The starting design was a nanobody (VHH) against a GSKIP domain-containing protein from Pancrustacea, possibly one domain of it.

Target: MSCEEEKVLCKEQWRSEANAVIQDVSSGLLSAAVSEVLEITDGGIYINVSTLEGNKYCIELSPNGFAIVGNGFDVRDLKEKQYFETPYSLLDSLSPMYRENFYKQLSSKLEEVQKQRD

Starting binder: QVQLQESGGGLVQAGGSLRLSCAASEHTDGIFLMGWFRQAPGKEREFVAAIIVSVGWTYYADSVKGRFTISRDNAKRTQYLQMSSLKPEDTAVYYCAALEESNIGRISDETFYWGQGTQVTVSS

In silico complex, binder last:
């Protein structure tokens, strides 16, 4: 067993988790993608998002949860981190349009579950 | 497999209140949404209320907004539907429902886990 093989496995695990998060949140955003500039480590991964308002952020996904680390793609310019347990609560804090758009899409789909035809 | 167990149904006078409960028995860490639907005799099943497990965001049908409140106790893996100001029109079988995170893009009656239902009867 080597540390290099463990690092590769940790990177693949973080990328897989980030991609799942992106799939879950993308309907309420202009874009979301894993950073190709900031290094994936055992401690986490970075996701660049562009909100419906047109604002850009860099988000850290780590064992501590989700944190905003930059006011732009591929940057870590914020001194203090506020951690969120979910990507939804983080995006709600950044983007009034995120929750509103998510609400509309979800409500419509729930109403379509209304029946079984006889 | 998620199994849902409903309780709290019964007979109540118009204007009264009831609290329904729904507990999930297994694998609740993969559940995105819990909800309630209802079906009155001769009518289509209709959406009542839902809560997103991870963030606690709530959703209500217009017919119950302001009268019903959905909530969740994550430690008990149980959701609740507090029904107030009940009307005879609220008489129905109420079904607890759960949607896994993997099915967020495929919301339909086939992708929900369904409870067996609990009868609520509101008398005048």
């Amino acid at each position: 067993m080597s540390c290099e093989e463990e690092k590769v496995l940790c990177k693949e695990q973080w990328r897989s988790e980030a991609n799942a998060v992106i799939q879950d949140v993308s309907s309420g955003l202009l874009s979301a993608a894993v950073s190709e500039v900031l290094e994936i480590t055992d401690g986490g991964i970075y996701i660049n998002v562009s909100t419906l308002e047109g604002n850009k952020y860099c988000i850290e996904l780590s064992p501590n949860g989700f944190a905003i680390v930059g006011n732009g793609f591929d940057v870590r310019d914020l001194k203090e981190k506020q951690y969120f347990e979910t990507p939804y609560s983080l995006l709600d804090s950044l983007s009034p349009m995120y929750r509103e758009n998510f609400y509309k899409q979800l409500s419509s789909k729930l109403e379509e579950v209304q029946k079984q035809r006889d | 497999q998620v199994q849902l167990q409903e309780s709290g149904g019964g007979l109540v006078q118009a204007g009264g209140s009831l609290r329904l409960s729904c507990a999930a028995s297994e694998h609740t860490d993969g559940i995105f949404l819990m909800g309630w639907f209802r079906q009155a005799p001769g009518k289509e099943r209709e959406f009542v209320a839902a809560i997103i497990v991870s963030v606690g965001w709530t959703y209500y049908a217009d017919s119950v907004k302001g009268r019903f409140t959905i909530s969740r106790d994550n430690a008990k893996r149980t959701q609740y539907l507090q029904m107030s100001s009940l009307k005879p029109e609220d008489t129905a079988v109420y079904y607890c429902a759960a949607l896994e995170e993997s099915n967020i893009g495929r919301i339909s009656d086939e992708t929900f886990y369904w409870g067996q239902g609990t009868q609520v009867t509101v008398s005048s």

All structures and outcomes here were computed, so experiments might show something different. Numbering is sequential along each chain and follows no antibody scheme.

The binder lay along a mostly helical surface. Its CDR1 residues F32 and L33 and CDR2 residues I52, V55, W57 and Y59 covered a patch around target Y88, F102 and L106. Its framework residues F37, F47 and W114, with I107 and F112 of CDR3, met target K109, L110 and V113. Each variant made swaps in the template, the best binder up to that point.

## Variant 1

In L33->V + W57->Y, the original leucine had touched target L106, and the tryptophan had spanned target Y88, D92, R99 and F102. The pair was predicted to weaken binding and was dropped. No reliable pose emerged. Both side chains shrank, so lost coverage is a plausible cause.

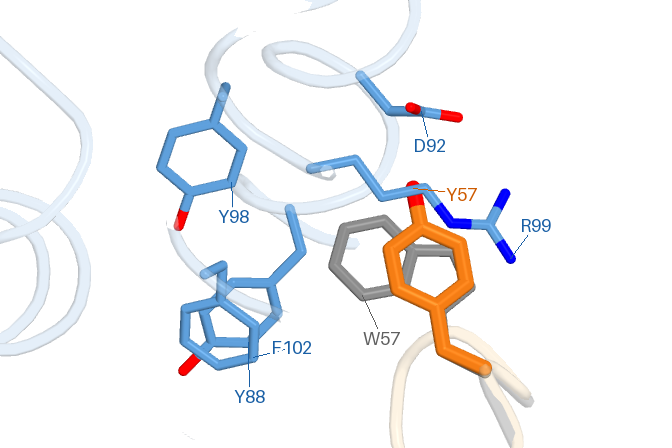
W57->Y overlaid on the template pose near target Y88, D92, R99 and F102, with the old side chain gray, the new one orange and target residues blue. In every panel, a dashed line is a polar contact in that particular model; the text counts only contacts that most of the models share.

## Variant 2

I52->V + V55->F + E100->K + S102->R altered CDR2 and CDR3. Binder I52 had rested on target F102 and L106, and V55 on target T86 and S89; the other two lacked steady partners. Computed binding was essentially unchanged, and the template stayed. Binder V52 lost contact, while F55 met target S89, R102 met target Y88, and I104 reached target F102, Q105 and L106. Gains and losses may have cancelled.

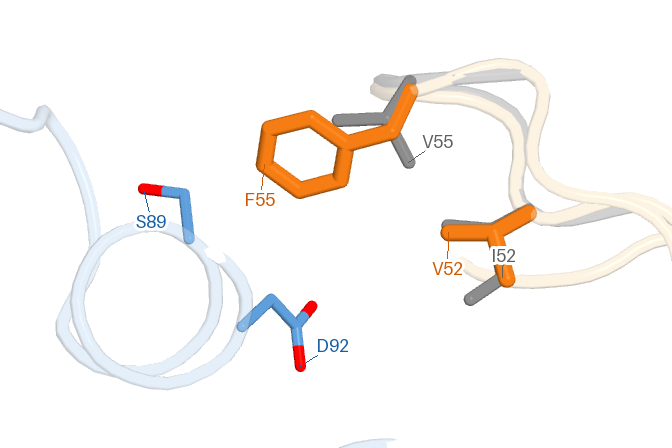
V55->F + I52->V near target S89 and D92, with the old binder overlaid on the new pose.

## Variant 3

I104->T changed a CDR3 residue that only grazed target Y88. The variant scored below the template and could not be placed with confidence. So faint a contact explains little, though the loop may need a nonpolar side chain here.

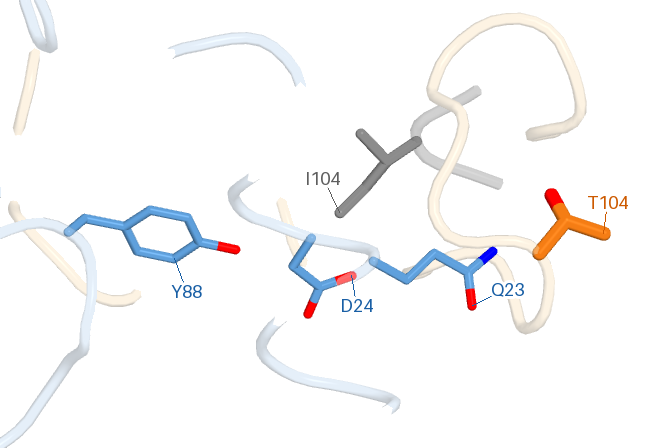
I104->T overlaid on the template pose near target Q23, D24 and Y88.

## Variant 4

M34->R + G105->L replaced CDR1 and CDR3 residues that had no stable target contact. Computed binding went up sharply, and this became the template. Binder L105 packed against target S27 and made a backbone hydrogen bond to target K109. Nearby, binder S102 hydrogen-bonded to target D24, and I104 settled on target F102 and Q105. The leucine may have anchored CDR3, although R34, still without a partner, could have helped indirectly.

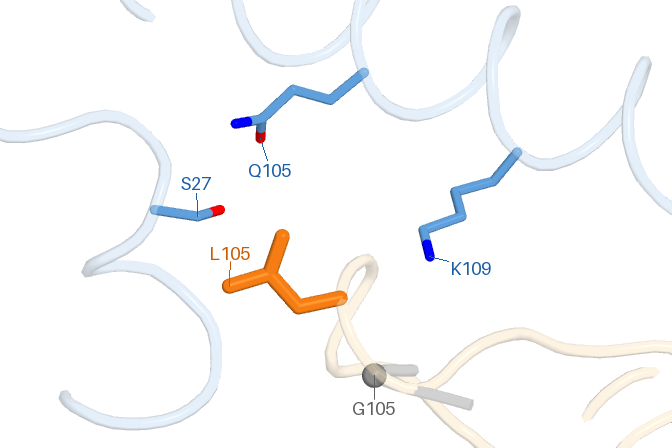
G105->L beside target S27, Q105 and K109.

## Variant 5

Before I104->V + S108->D, both in CDR3, the isoleucine lay on target F102, Q105 and L106, and the serine brushed target V113. The pair was computed to be strongly unfavorable. Binder V104 moved to target D24, S102 lost its hydrogen bond there, and L105 left target S27; D108 remained marginal. Valine may be too short to hold the loop on the hydrophobic patch.

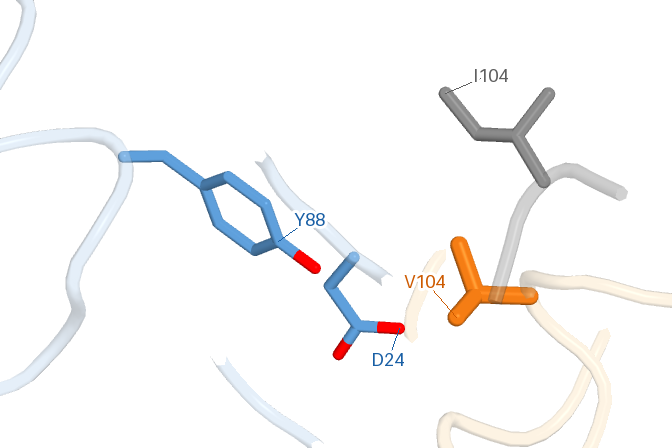
I104->V near target D24 and Y88, with the old binder overlaid on the new pose.

## Variant 6

I52->L + S54->N changed CDR2, where the isoleucine contacted target F102 and L106 and the serine skimmed target T86 and Y88. By the model, this variant was much less likely to bind. It gave no dependable pose, leaving the cause unclear, though leucine's different branching may fit poorly.

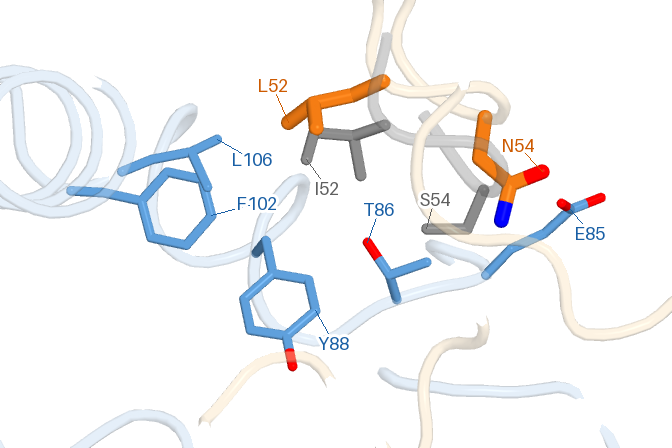
I52->L + S54->N near target T86, Y88, F102 and L106.

## Variant 7

Y59->F removed the hydroxyl from a CDR2 ring lying against target F102, Y103 and L106. The swap was predicted to strengthen binding and was carried forward. Phenylalanine kept the same partners, suggesting that this greasy patch prefers a ring with no polar group to bury.

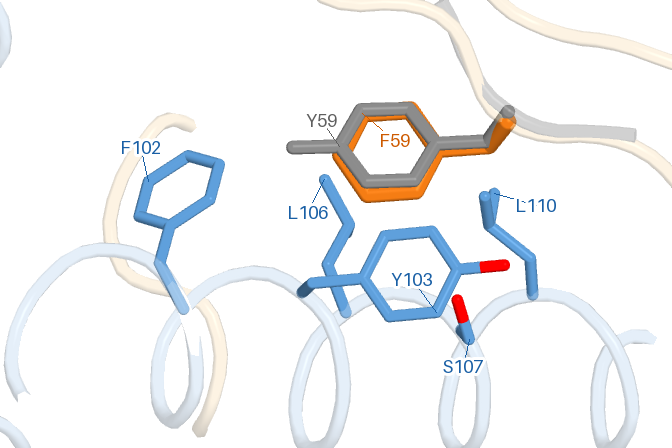
Y59->F against target F102, Y103 and L106.

## Variant 8

V55->F + W57->D + F59->I + I104->L came together. Binder V55 had touched target T86, W57 the site around target Y88 and R99, and F59 and I104 the patch around target F102 and L106. The variant scored far below the template. Binder D57 formed a salt bridge with target R99 and a hydrogen bond to target Y103, but binder positions 52, 57, 59 and 104 all lost target F102. The polar gains apparently could not replace that packing.

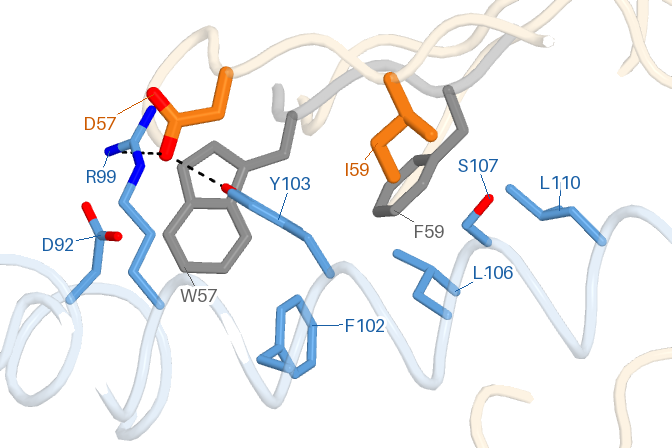
F59->I + W57->D near target R99, F102, Y103 and L106.

## Variant 9

In I52->M + F59->D + S102->T + F112->W, the first two positions had shared target F102 and L106, the serine had bonded to target D24, and F112 had touched target V113. Computed binding went down steeply. The binder shifted: its D59 hydrogen-bonded to target S107, and its W57 left target Y88, D92 and R99. A charge on the hydrophobic patch is one likely cause, though no swap was isolated.

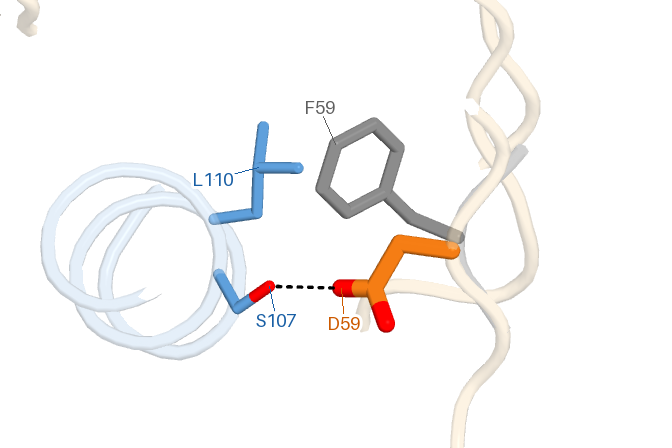
F59->D near target S107 and L110, with the old binder overlaid on the new pose.

## Variant 10

F59->L + N103->D replaced the ring on target F102, Y103 and L106 and a CDR3 asparagine at the fringe of target Q23 and D24. The pair was predicted to weaken binding greatly. Binder L59 traded target F102 for S107, and D103 found no steady partner. Either losing the ring or placing an acid near target D24 could be responsible.

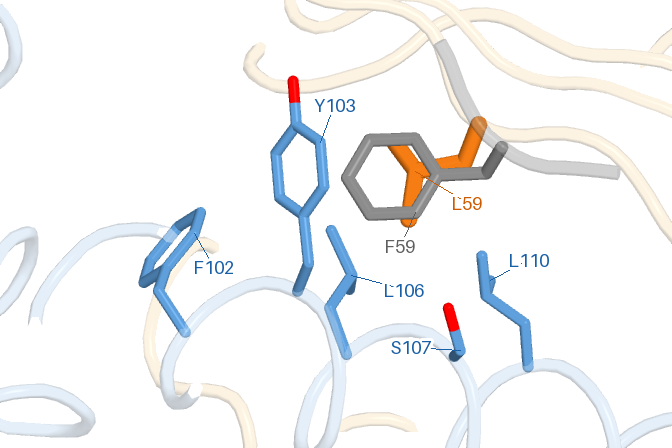
F59->L among target F102, Y103, L106 and S107.

## Variant 11

A50->F + W57->Q + I104->Q + I107->A spanned CDR2 and CDR3. Binder W57 and I104 had both pressed on target F102 and its surroundings, while A50 lightly touched target L110, and I107 target L106 and K109. The combination was computed to be highly unfavorable, and its pose was uncertain. Turning two hydrophobic contacts into polar amides probably contributed.

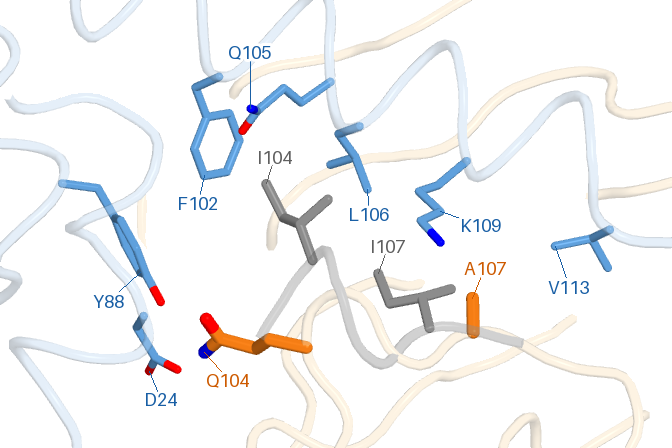
I104->Q + I107->A overlaid on the template pose near target F102, Q105, L106 and K109.

## Variant 12

Of the positions in G30->S + I52->V + L99->T + S102->R, binder I52 had touched target F102 and L106, and S102 had hydrogen-bonded to target D24; the others had no lasting contact. This variant scored above the template and replaced it. Binder V52 kept target F102, R102 packed against target D24, F47 gained a backbone hydrogen bond to target Q114, and L105 reached target Q105. Arginine may suit its acidic neighbor, but V52 and R102 also appeared in the neutral variant 2, so context or the other swaps probably mattered.

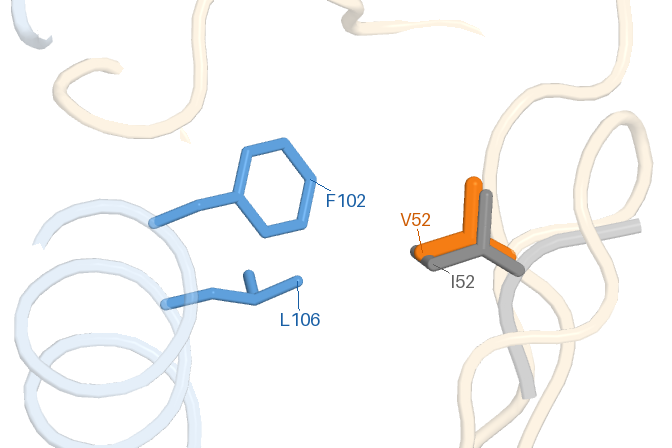
I52->V beside target F102 and L106.

## Variant 13

F112->V shrank a CDR3 residue resting on target V113. The model rated the result far less likely to bind. Valine still reached that partner, but binder F37 moved from target V113 to L110, and binder F59 lost target L106. The ring may brace the wider interface.

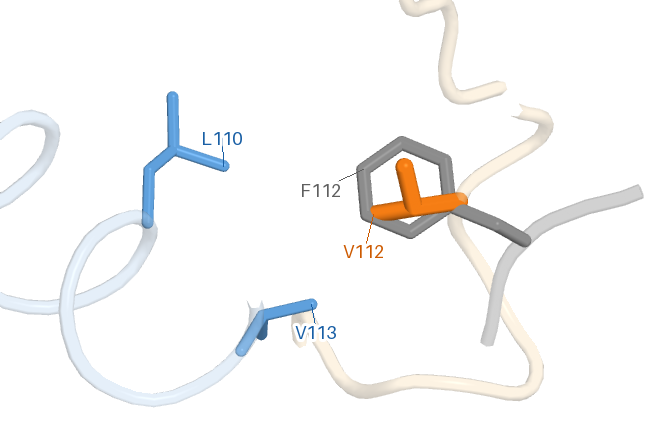
F112->V beside target L110 and V113.

## Variant 14

F32->M + D109->L replaced a CDR1 ring on target Y88 and F102 and a CDR3 acid just within reach of target V113 and Q116. Computed binding fell a long way. Binder L109 gained packing and a backbone hydrogen bond with target Q116, while M32 held no steady contact. The lost aromatic packing seems the likelier cause.

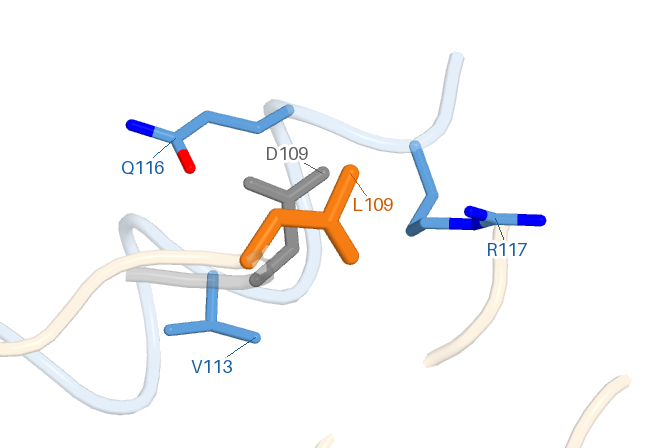
D109->L near target V113, Q116 and R117.

## Variant 15

W57->N put a small amide in place of the indole covering target Y88, D92, R99 and F102. This single swap was computed to be very unfavorable. Asparagine only grazed target D92 and Y103, and binder L105 lost target S27 and Q105. The broad ring probably helps seat the whole binder.

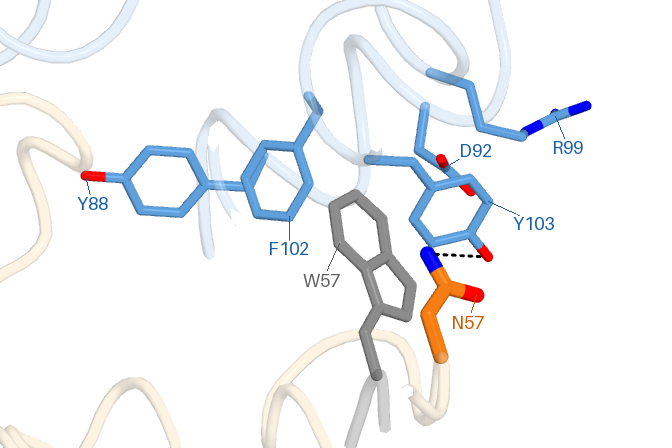
W57->N among target Y88, D92, R99, F102 and Y103.

## Variant 16

In F32->Y + I104->R, the phenylalanine had touched target Y88 and F102, and the isoleucine target F102 and L106. The pair scored far below the template. Binder R104 kept both partners and added hydrogen bonds to target S27 and Q105, but Y32 lost target F102 and L105 lost target S27. Burying a charge or a hydroxyl may have cost more than the new bonds returned.

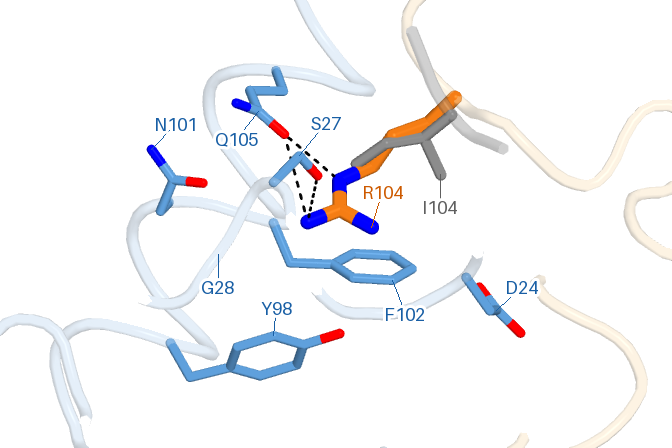
I104->R near target S27, F102 and Q105.

## Variant 17

D109->A trimmed the CDR3 acid bordering target V113 and Q116. Predicted binding stayed about level, and the template was retained. Alanine made the same kinds of contact with target Q116 as leucine had in variant 14, which points further toward F32->M as that variant's problem.

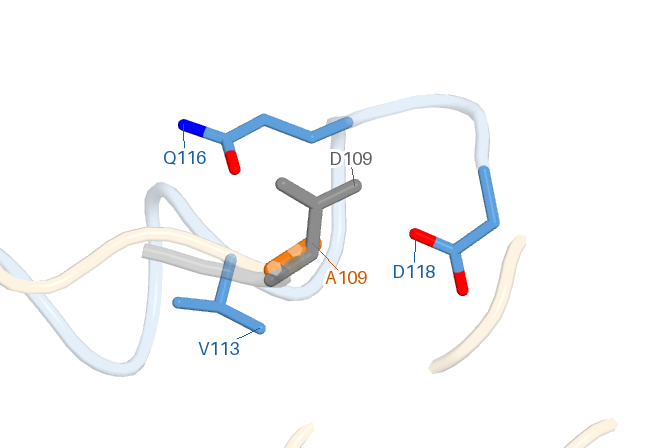
D109->A near target V113, Q116 and D118.

## Final design

Variant 12 was the best overall and was predicted to bind far better than the start. It carried G30->S + M34->R + I52->V + Y59->F + L99->T + S102->R + G105->L.

Final binder: QVQLQESGGGLVQAGGSLRLSCAASEHTDSIFLRGWFRQAPGKEREFVAAIVVSVGWTFYADSVKGRFTISRDNAKRTQYLQMSSLKPEDTAVYYCAATEERNILRISDETFYWGQGTQVTVSS

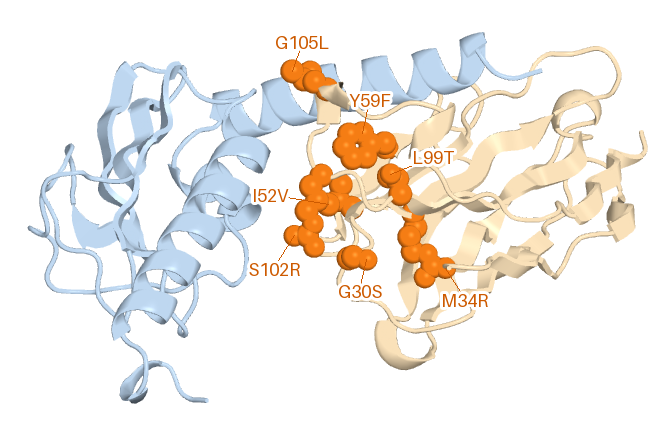
The final complex, with the target pale blue, the binder pale orange and side chains that differ from the start as orange spheres.

The predictions favor broad nonpolar coverage of target Y88, F102, Y103 and L106, continuing along the helix to L110 and V113. In the binder, single swaps support tryptophan at 57, phenylalanine at 59 and 112, and isoleucine at 104. Combined swaps suggest, less firmly, phenylalanine at 32, valine or isoleucine at 52, and leucine at 105 against target S27. Serine or arginine at binder 102 can face target D24, and binder 109 tolerates alanine.

The predictions disfavor shrinking the binder's aromatic anchors or placing polar and charged groups on the central patch, even where these add a hydrogen bond or salt bridge.